Target: HTH-type transcriptional regulator YtcD, from Pseudonocardiaceae.

Target sequence: MTFLADCPTRTGLDLVSGTWTLVVMHALRDTAKRPRALREEIGGISAKSLNETLRRRERNRLVRHVKIAEAPPRVDYHLTELGRGLLLALDPLAAWVAEHESELPT

Starting binder sequence: MTLLEAVEKILKKNPGGILNIWLSDDMNIIFRLIDGELKLYDADGDPVSIDDEEVAKKINKFSKYFKPEDLEKFSLN

Predicted structure:
């Protein structure tokens, strides 16, 4: 695997490097959620930051919205198949970090 | 044609429908026509005032780049 600026590994890291990207994707792993539910589950994220994250992930095809035409209307977000696959590809990394947490610098 | 004129036209043809439009990278608005009046909501369904300065600014900016062929992109499907 190469470490050139345009290699697949760098592309993957850039997709998940945003402050809230991975946290938002994890919050969507089991069910579709509206923005308020996401903010409540994640904590500490602003409405502005959540919206920016959701829009960017939708442009990357990692997240998609569903319009709910109730009264009042709303929009729910869910992971796409592509987004779910990316999240799963990161499980080994998360496991390694968890195993070595006490050894890693702050 | 402004964004609001286009939205109202589409919603009149599709009673009970909604339109969801990203007005900017961080502002997602849902439009609905109720009793002849255009209503705006955020993605959670909380009402949004059309007279809000930031909302009006984004609508005007969006309208400057709006093209006639975009009318079909506002469809409910």
């Amino acid at each position: 695997m190469t470490f050139l600026a345009d290699c697949p590994t760098r592309t993957g890291l850039d997709l998940v490097s945003g402050t809230w990207t991975l946290v938002v994707m994890h919050a969507l792993r089991d069910t579709a959620k509206r923005p308020r539910a996401l903010r409540e589950e994640i904590g500490g994220i602003s409405a502005k930051s959540l919206n920016e994250t959701l829009r960017r992930r939708e442009r990357n095809r990692l997240v998609r919205h569903v319009k709910i035409a109730e009264a009042p209307p709303r929009v729910d977000y869910h992971l796409t198949e592509l987004g779910r696959g990316l999240l799963l590809a990161l499980d080994p990394l998360a496991a390694w970090v968890a195993e070595h947490e006490s050894e890693l610098p702050t | 044609m402004t964004l609001l004129e286009a939205v109202e036209k589409i919603l009149k043809k599709n009673p009970g429908g909604i339109l969801n439009i990203w007005l900017s990278d961080d502002m997602n608005i849902i439009f609905r026509l109720i009793d002849g009046e255009l209503k705006l909501y955020d993605a959670d369904g909380d009402p949004v005032s059309i007279d809000d300065e930031e909302v009006a600014k984004k609508i005007n900016k969006f309208s400057k780049y709006f093209k006639p062929e975009d009318l079909e992109k506002f469809s409910l499907n």

Every structure and binding effect described here was computed, not measured.

## Variant 1: I18L + N20Q + D25Q

This variant combined three substitutions in the parent sequence, which at this point was the starting design: I18L, N20Q and D25Q. Its predicted affinity was lower, so the parent sequence was kept. Binder residue 25 sat in a loop, where Asp25 had formed salt bridges with Arg55 and Arg59 of the target. Gln25 replaced these with hydrogen bonds to Arg59 and to the backbone of Glu52, and it also lay against target Glu52, Arg55 and Arg56. On the neighbouring strand, Gln20 gained a hydrogen bond to target His65 but gave up the contact that Asn20 had made with Val75. Leu18, in a loop, kept target Ala69 and Pro73 but lost Lys67. One plausible contributor was the loss of a negative charge facing two arginines, though the three changes were never separated.

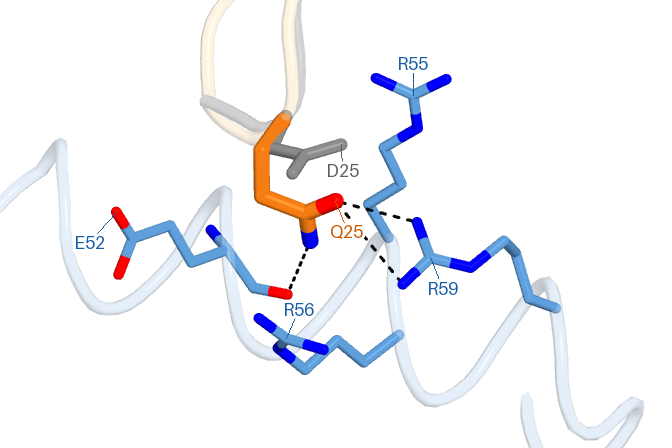
Close-up of D25Q with target residues Glu52, Arg55, Arg56 and Arg59; the old side chain is gray, the new one orange and the target's residues blue. Dashes in these pictures mark polar contacts in a single prediction; the text goes by what most predictions agree on, which may be fewer bonds.

## Variant 2: L76F

The single substitution L76F left predicted affinity essentially unchanged, and the parent sequence stayed as it was. Binder residue 76 lay in the loop near the C-terminus. In the parent sequence, the backbone of Leu76 hydrogen-bonded to target Lys67. With Phe76 that bond was gone, and only a marginal contact with Lys67 remained. A larger, aromatic side chain therefore brought no predicted benefit, probably because it found little target surface to cover.

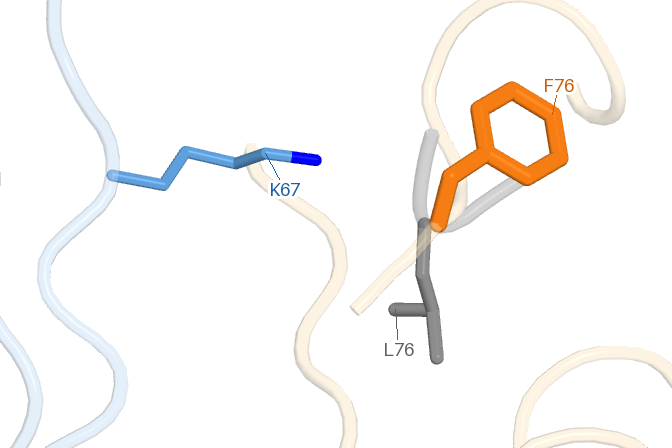
Close-up of L76F with target residue Lys67.

## Variant 3: E8K

E8K reversed a charge in the binder's first helix, and its predicted effect was neutral. The parent sequence was retained. Neither Glu8 nor Lys8 had a lasting contact with the target. The likely reason is simply that the position was too remote from the interface for its charge to matter much.

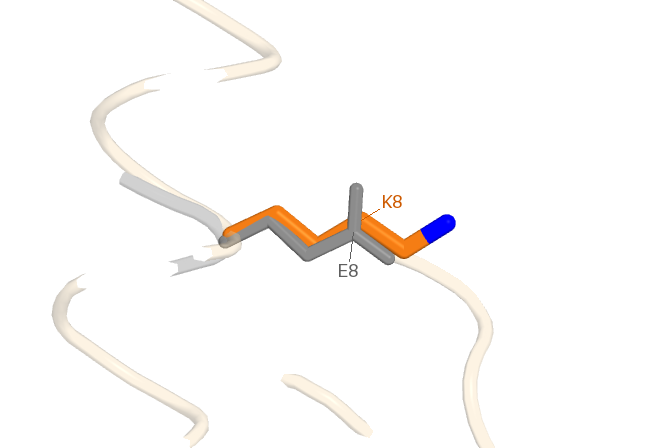
Close-up of E8K, where no target residue is close enough to be drawn.

## Variant 4: A43E

A43E placed a longer, negatively charged side chain in a binder loop, and predicted affinity was much lower. The parent sequence was not changed. Ala43 had rested against target Pro35, while its backbone hydrogen-bonded to the backbone of target Val75. The model gave no reliable placement for the variant, so its contacts could not be compared one by one. A reasonable inference is that this tight position tolerated added bulk poorly.

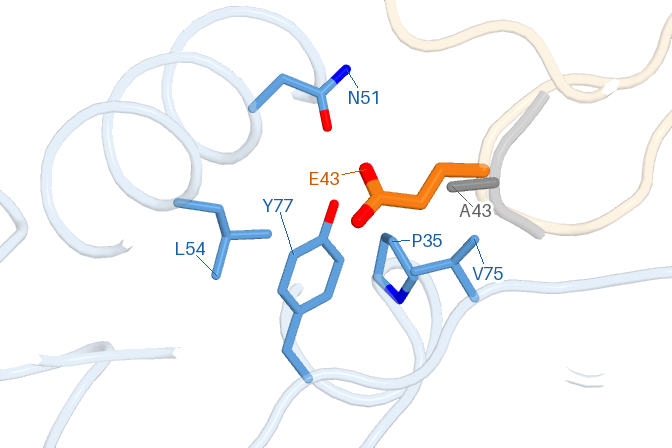
Close-up of A43E, with the variant laid onto the earlier design's pose, and target residues Pro35, Asn51, Leu54, Val75 and Tyr77.

## Variant 5: A43G

A43G removed the side chain at the same loop position, and its predicted effect was positive. Gly43 was carried forward into the parent sequence. The backbone hydrogen bond to target Val75 survived, whereas the side-chain contact with target Pro35 disappeared. Elsewhere, binder Asn28 lost its hydrogen bond to target Tyr77. The contact list had become shorter, so contacts alone did not account for the gain. Taken with the result for glutamate, it suggests that a small residue suited this site.

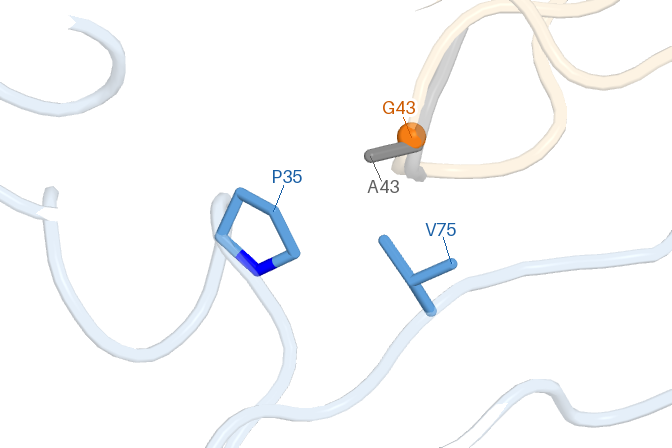
Close-up of A43G with target residues Pro35 and Val75.

## Variant 6: I30L

I30L exchanged one aliphatic side chain for another of the same size on the binder's second strand. Predicted affinity was about the same, and the parent sequence remained in place. Both Ile30 and Leu30 lay against Pro73, Arg74 and Val75 of the target. There were small rearrangements nearby: binder Ile18 gained a backbone hydrogen bond to target Lys67, Asn20 exchanged its contacts with Lys67 and Val75 for a hydrogen bond to His65, and Arg32 lost its bond to the backbone of Ala69. The preserved size and greasy character at position 30 probably explain the small net effect.

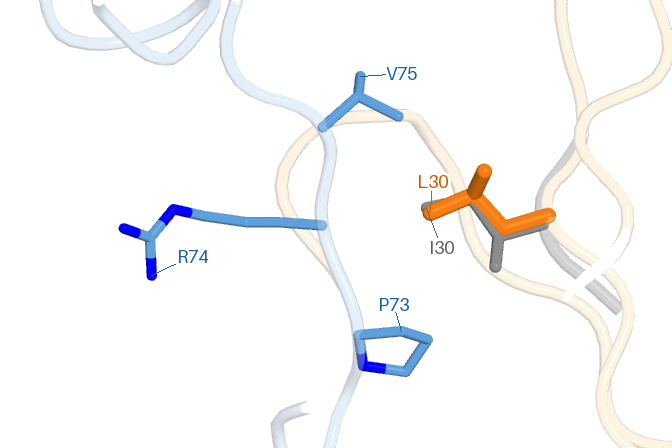
Close-up of I30L with target residues Pro73, Arg74 and Val75.

## Variant 7: N20A + Y65T + L76V

Three substitutions were made together: N20A on the first strand, and Y65T and L76V in loops. Predicted affinity was higher, and all three entered the parent sequence. Ala20 still touched target Lys67 but no longer reached Val75. Residue 65 had no steady target contact before or after, and Val76 lost the faint contact that Leu76 had kept with Lys67. The clearest gains were at an unchanged residue: binder Trp22 now met target Leu54 and Tyr77 and hydrogen-bonded to Glu58. Trimming Asn20 may have helped Trp22 settle, but the combination does not show which substitution mattered.

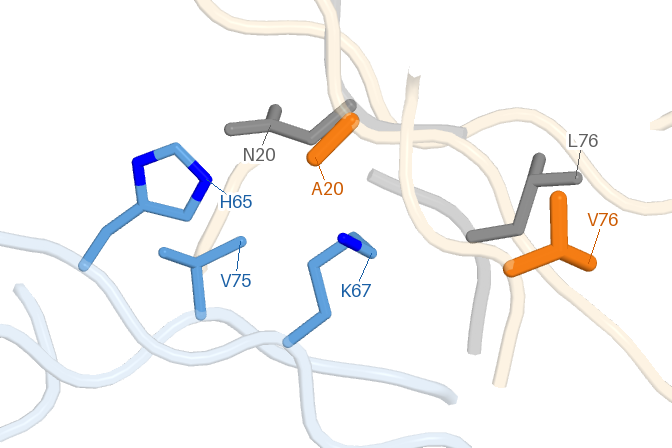
Close-up of N20A and L76V with target residues His65, Lys67 and Val75.

## Variant 8: R32K + Y41F + G43Y

This variant joined R32K on the second strand, Y41F on the third and G43Y in the loop after it. Its predicted effect was strongly negative, and none of the three was adopted. Lys32 kept a hydrogen bond to the backbone of target Glu70 but lost the one that Arg32 had made to Ala69. Phe41 retained the contacts of Tyr41 with target Pro72 and Pro73. Tyr43 added contacts with target Pro35, Val75 and Tyr77, yet binder Trp22 lost Leu54, Glu58 and Tyr77. The bulk of Tyr43 may have disturbed the interface, in line with the glutamate result there, but the blame cannot be assigned with certainty.

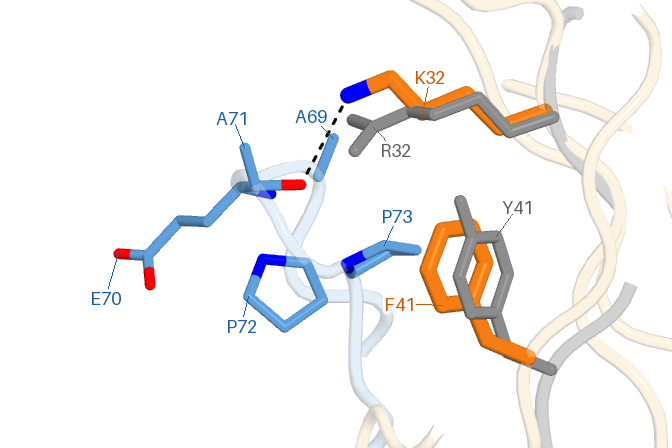
Close-up of R32K and Y41F with target residues Ala69, Glu70, Ala71, Pro72 and Pro73.

## Variant 9: D44E

D44E lengthened an acidic side chain in a binder loop while keeping its charge. Predicted affinity was lower, and the parent sequence kept Asp44. That aspartate had formed salt bridges with Arg34 and Arg39 of the target, and its side chain also hydrogen-bonded to the backbone of Arg36. Glu44 kept the backbone interactions but paired with Arg36 instead of the other two arginines. New contacts from binder Ser24 and Asp25 to target Arg55 did not offset the change. The extra length probably suited this cluster of arginines less well.

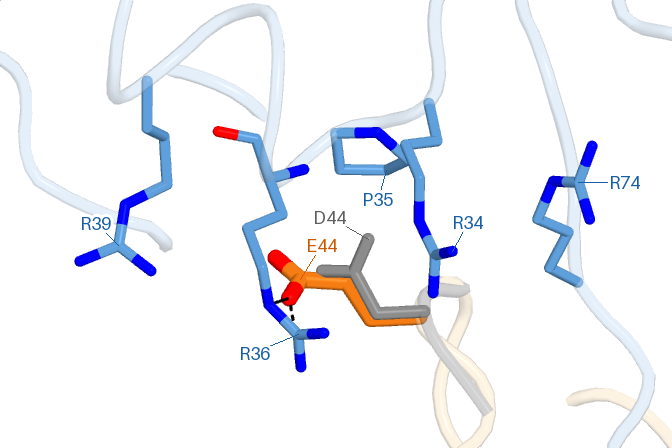
Close-up of D44E with target residues Arg34, Pro35, Arg36, Arg39 and Arg74.

## Variant 10: I30F + D44S + S75P

The substitutions here were I30F on the second strand, with D44S and S75P in loops. Predicted affinity was much lower, and the parent sequence was left alone. In it, Ile30 lay against target Pro73, Arg74 and Val75, Asp44 engaged the arginine cluster, and Ser75 hydrogen-bonded to target Lys67 through both backbone and side chain. The variant had no reliable predicted placement, so its new contacts cannot be read. Losing the negative charge of Asp44 was a likely contributor, but the other two changes may have contributed as well.

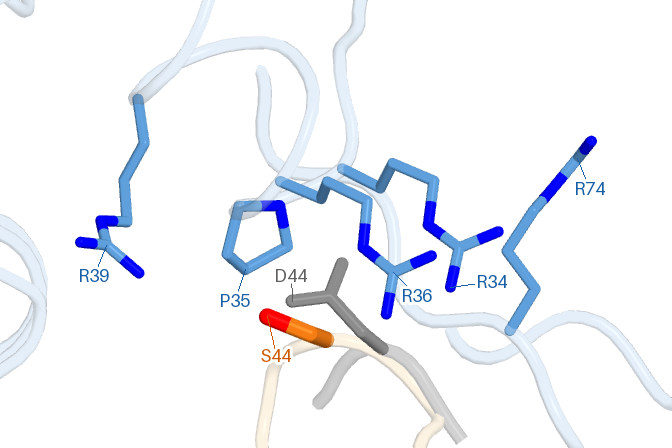
Close-up of D44S with target residues Arg34, Pro35, Arg36, Arg39 and Arg74.

## Variant 11: N77T

N77T changed the binder's last residue, and predicted affinity was practically unaltered. The parent sequence kept Asn77. Its side chain had hydrogen-bonded to the backbone of target Lys67 and rested against that residue. Thr77 also touched Lys67 and hydrogen-bonded to its side chain instead. Both residues are polar and both held on to the same partner, which probably explains the similar result.

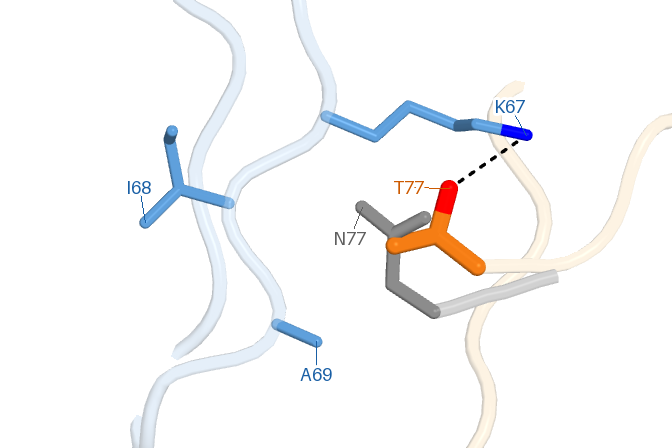
Close-up of N77T with target residues Lys67, Ile68 and Ala69.

## Variant 12: A20W + D25Y + R32I

A20W, D25Y and R32I were introduced together. The predicted effect was strongly negative, and the parent sequence was unchanged. Trp20 exchanged the contact with target Lys67 for contacts with His65 and Val75. Tyr25 lost the salt bridge that Asp25 had made with Arg59 and lay against Glu52 instead. Ile32 had no steady target contact, whereas Arg32 had hydrogen-bonded to the backbones of Ala69 and Glu70. Binder Trp22 also lost its contacts with Leu54 and Glu58. The loss of polar and charged partners probably contributed, although the share of each substitution is unknown.

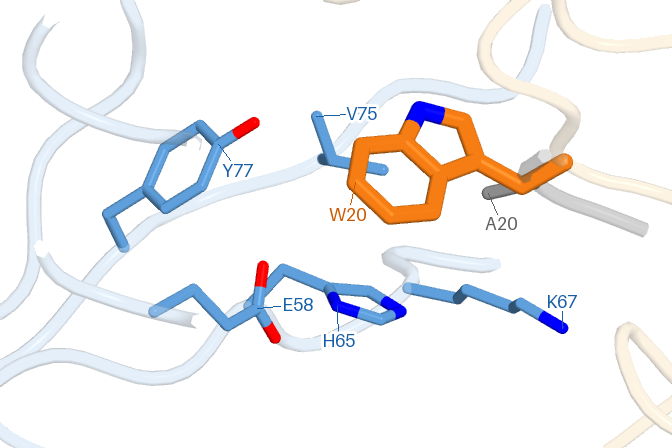
Close-up of A20W with target residues Glu58, His65, Lys67, Val75 and Tyr77.

## Variant 13: W22L

W22L replaced a large aromatic residue on the binder's first strand with a smaller aliphatic one. Predicted affinity was much lower, and Trp22 stayed in the parent sequence. Trp22 had lain against Asn51, Leu54, Arg55 and Tyr77 of the target and hydrogen-bonded to Glu58. No dependable placement was predicted for the leucine variant. The likely reason is that leucine lacked both the size and the hydrogen-bonding ability to replace tryptophan.

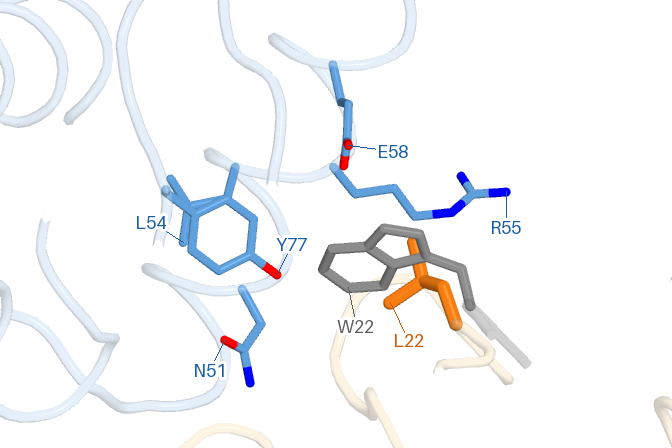
Close-up of W22L with target residues Asn51, Leu54, Arg55, Glu58 and Tyr77.

## Variant 14: D44T

D44T put a neutral polar side chain where the binder loop faced the target's arginines. The predicted effect was strongly negative, so the parent sequence retained Asp44. The salt bridges of Asp44 with Arg34 and Arg39 could not be formed by threonine. The variant's placement was too uncertain for a closer comparison, but loss of the negative charge is the simplest explanation.

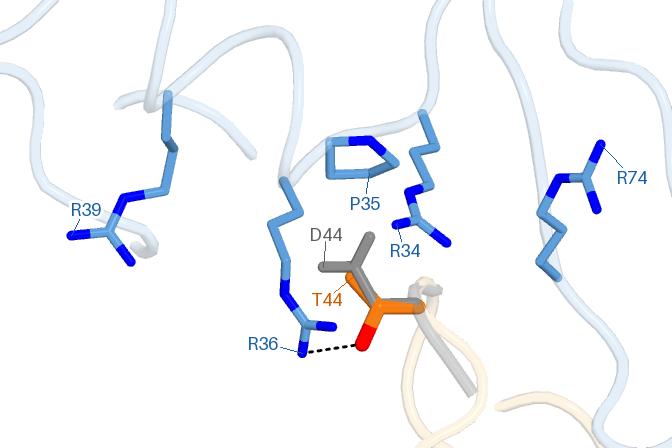
Close-up of D44T with target residues Arg34, Pro35, Arg36, Arg39 and Arg74.

## Variant 15: K73Q

K73Q neutralized a positive charge in the binder's third helix. Predicted affinity was higher, and Gln73 joined the parent sequence. Lys73 had no steady contact with the target, and Gln73 only grazed Arg55. So slight a contact hardly explains the gain. Removing a positive charge from the neighbourhood of a target arginine may have helped.

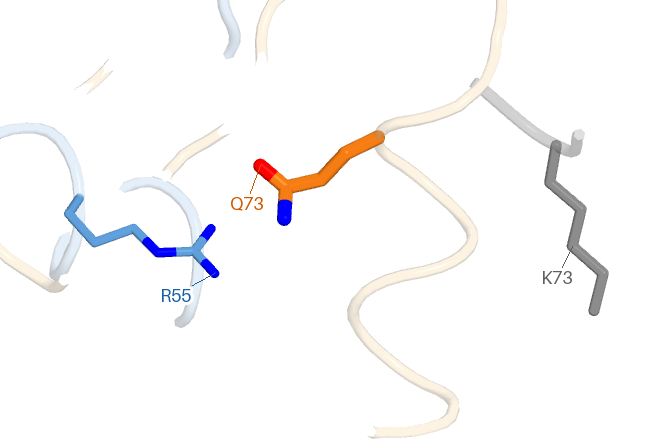
Close-up of K73Q, with the old binder laid onto the new pose, and target residue Arg55.

## Variant 16: N28L

N28L turned a polar residue on the binder's second strand into a greasy one. Its predicted effect was positive, and Leu28 was carried forward. Asn28 had made only marginal contact with Val75 and Tyr77 of the target, while Leu28 lay firmly against Val75. Binder Trp22 lost its contact with Leu54, evidently a tolerable cost in the prediction. A hydrophobic side chain probably matched Val75 better than an amide did.

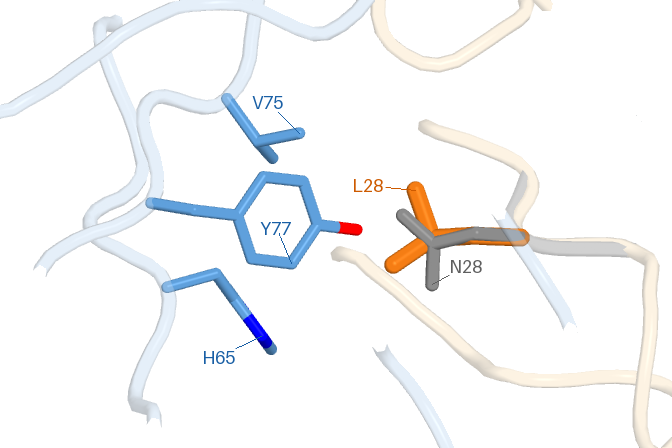
Close-up of N28L with target residues His65, Val75 and Tyr77.

## Variant 17: W22F

W22F kept an aromatic ring on the first strand but made it smaller. Predicted affinity was lower, and the parent sequence kept Trp22. Phe22 still touched target Asn51 and Arg55, but it lost Tyr77 and the hydrogen bond to Glu58. Elsewhere, binder Glu54 gained a salt bridge with target Lys48, without rescuing the prediction. Aromaticity alone was apparently not enough; the greater size and polar group of tryptophan probably mattered too.

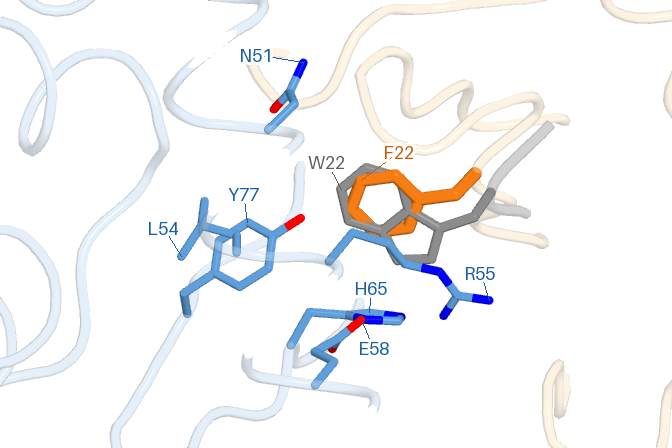
Close-up of W22F with target residues Asn51, Leu54, Arg55, Glu58, His65 and Tyr77.

## The best design

The best design overall was the parent sequence as it stood after N28L. It carried N20A, N28L, A43G, Y65T, K73Q and L76V, and its predicted affinity was much higher than that of the starting design.

Final binder sequence: MTLLEAVEKILKKNPGGILAIWLSDDMLIIFRLIDGELKLYDGDGDPVSIDDEEVAKKINKFSKTFKPEDLEQFSVN

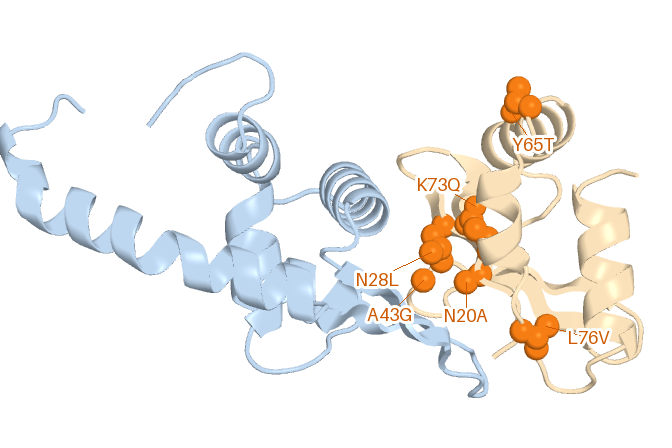
The whole final complex, with the target in pale blue, the binder in pale orange and the side chains that differ from the start shown as orange spheres.

## What this target wants from a binder

The predictions favored a large aromatic residue at binder position 22, facing target Asn51, Arg55, Glu58 and Tyr77. Tryptophan was preferred; phenylalanine was worse and leucine much worse.

Position 44 called for a short acidic side chain among target Arg34, Arg36 and Arg39. Glutamate weakened the prediction and threonine weakened it severely. Serine fared badly too, but only in combination. An acid at position 25, near Arg59, also looked sensible, though both of its replacements came with other changes.

Position 43 favored the smallest residue. Glycine improved on alanine, glutamate was strongly unfavorable, and tyrosine appeared in a combination that failed badly in the prediction.

Against target Pro73, Arg74 and Val75, the predictions favored aliphatic side chains: leucine at position 28, and isoleucine or leucine at 30. Phenylalanine at 30 was tested only within a poor combination. At position 20, alanine belonged to a favorable set, while glutamine and tryptophan belonged to unfavorable ones, so a preference for a small residue is tentative. Arg32, which bonded to the backbones of Ala69 and Glu70, is likewise best kept, with the same caution.

At the edges, positions 76 and 77 tolerated change, and glutamine was favored over lysine at 73. The main things to avoid were bulk at position 43, loss of the acid at 44 and a shrunken side chain at 22.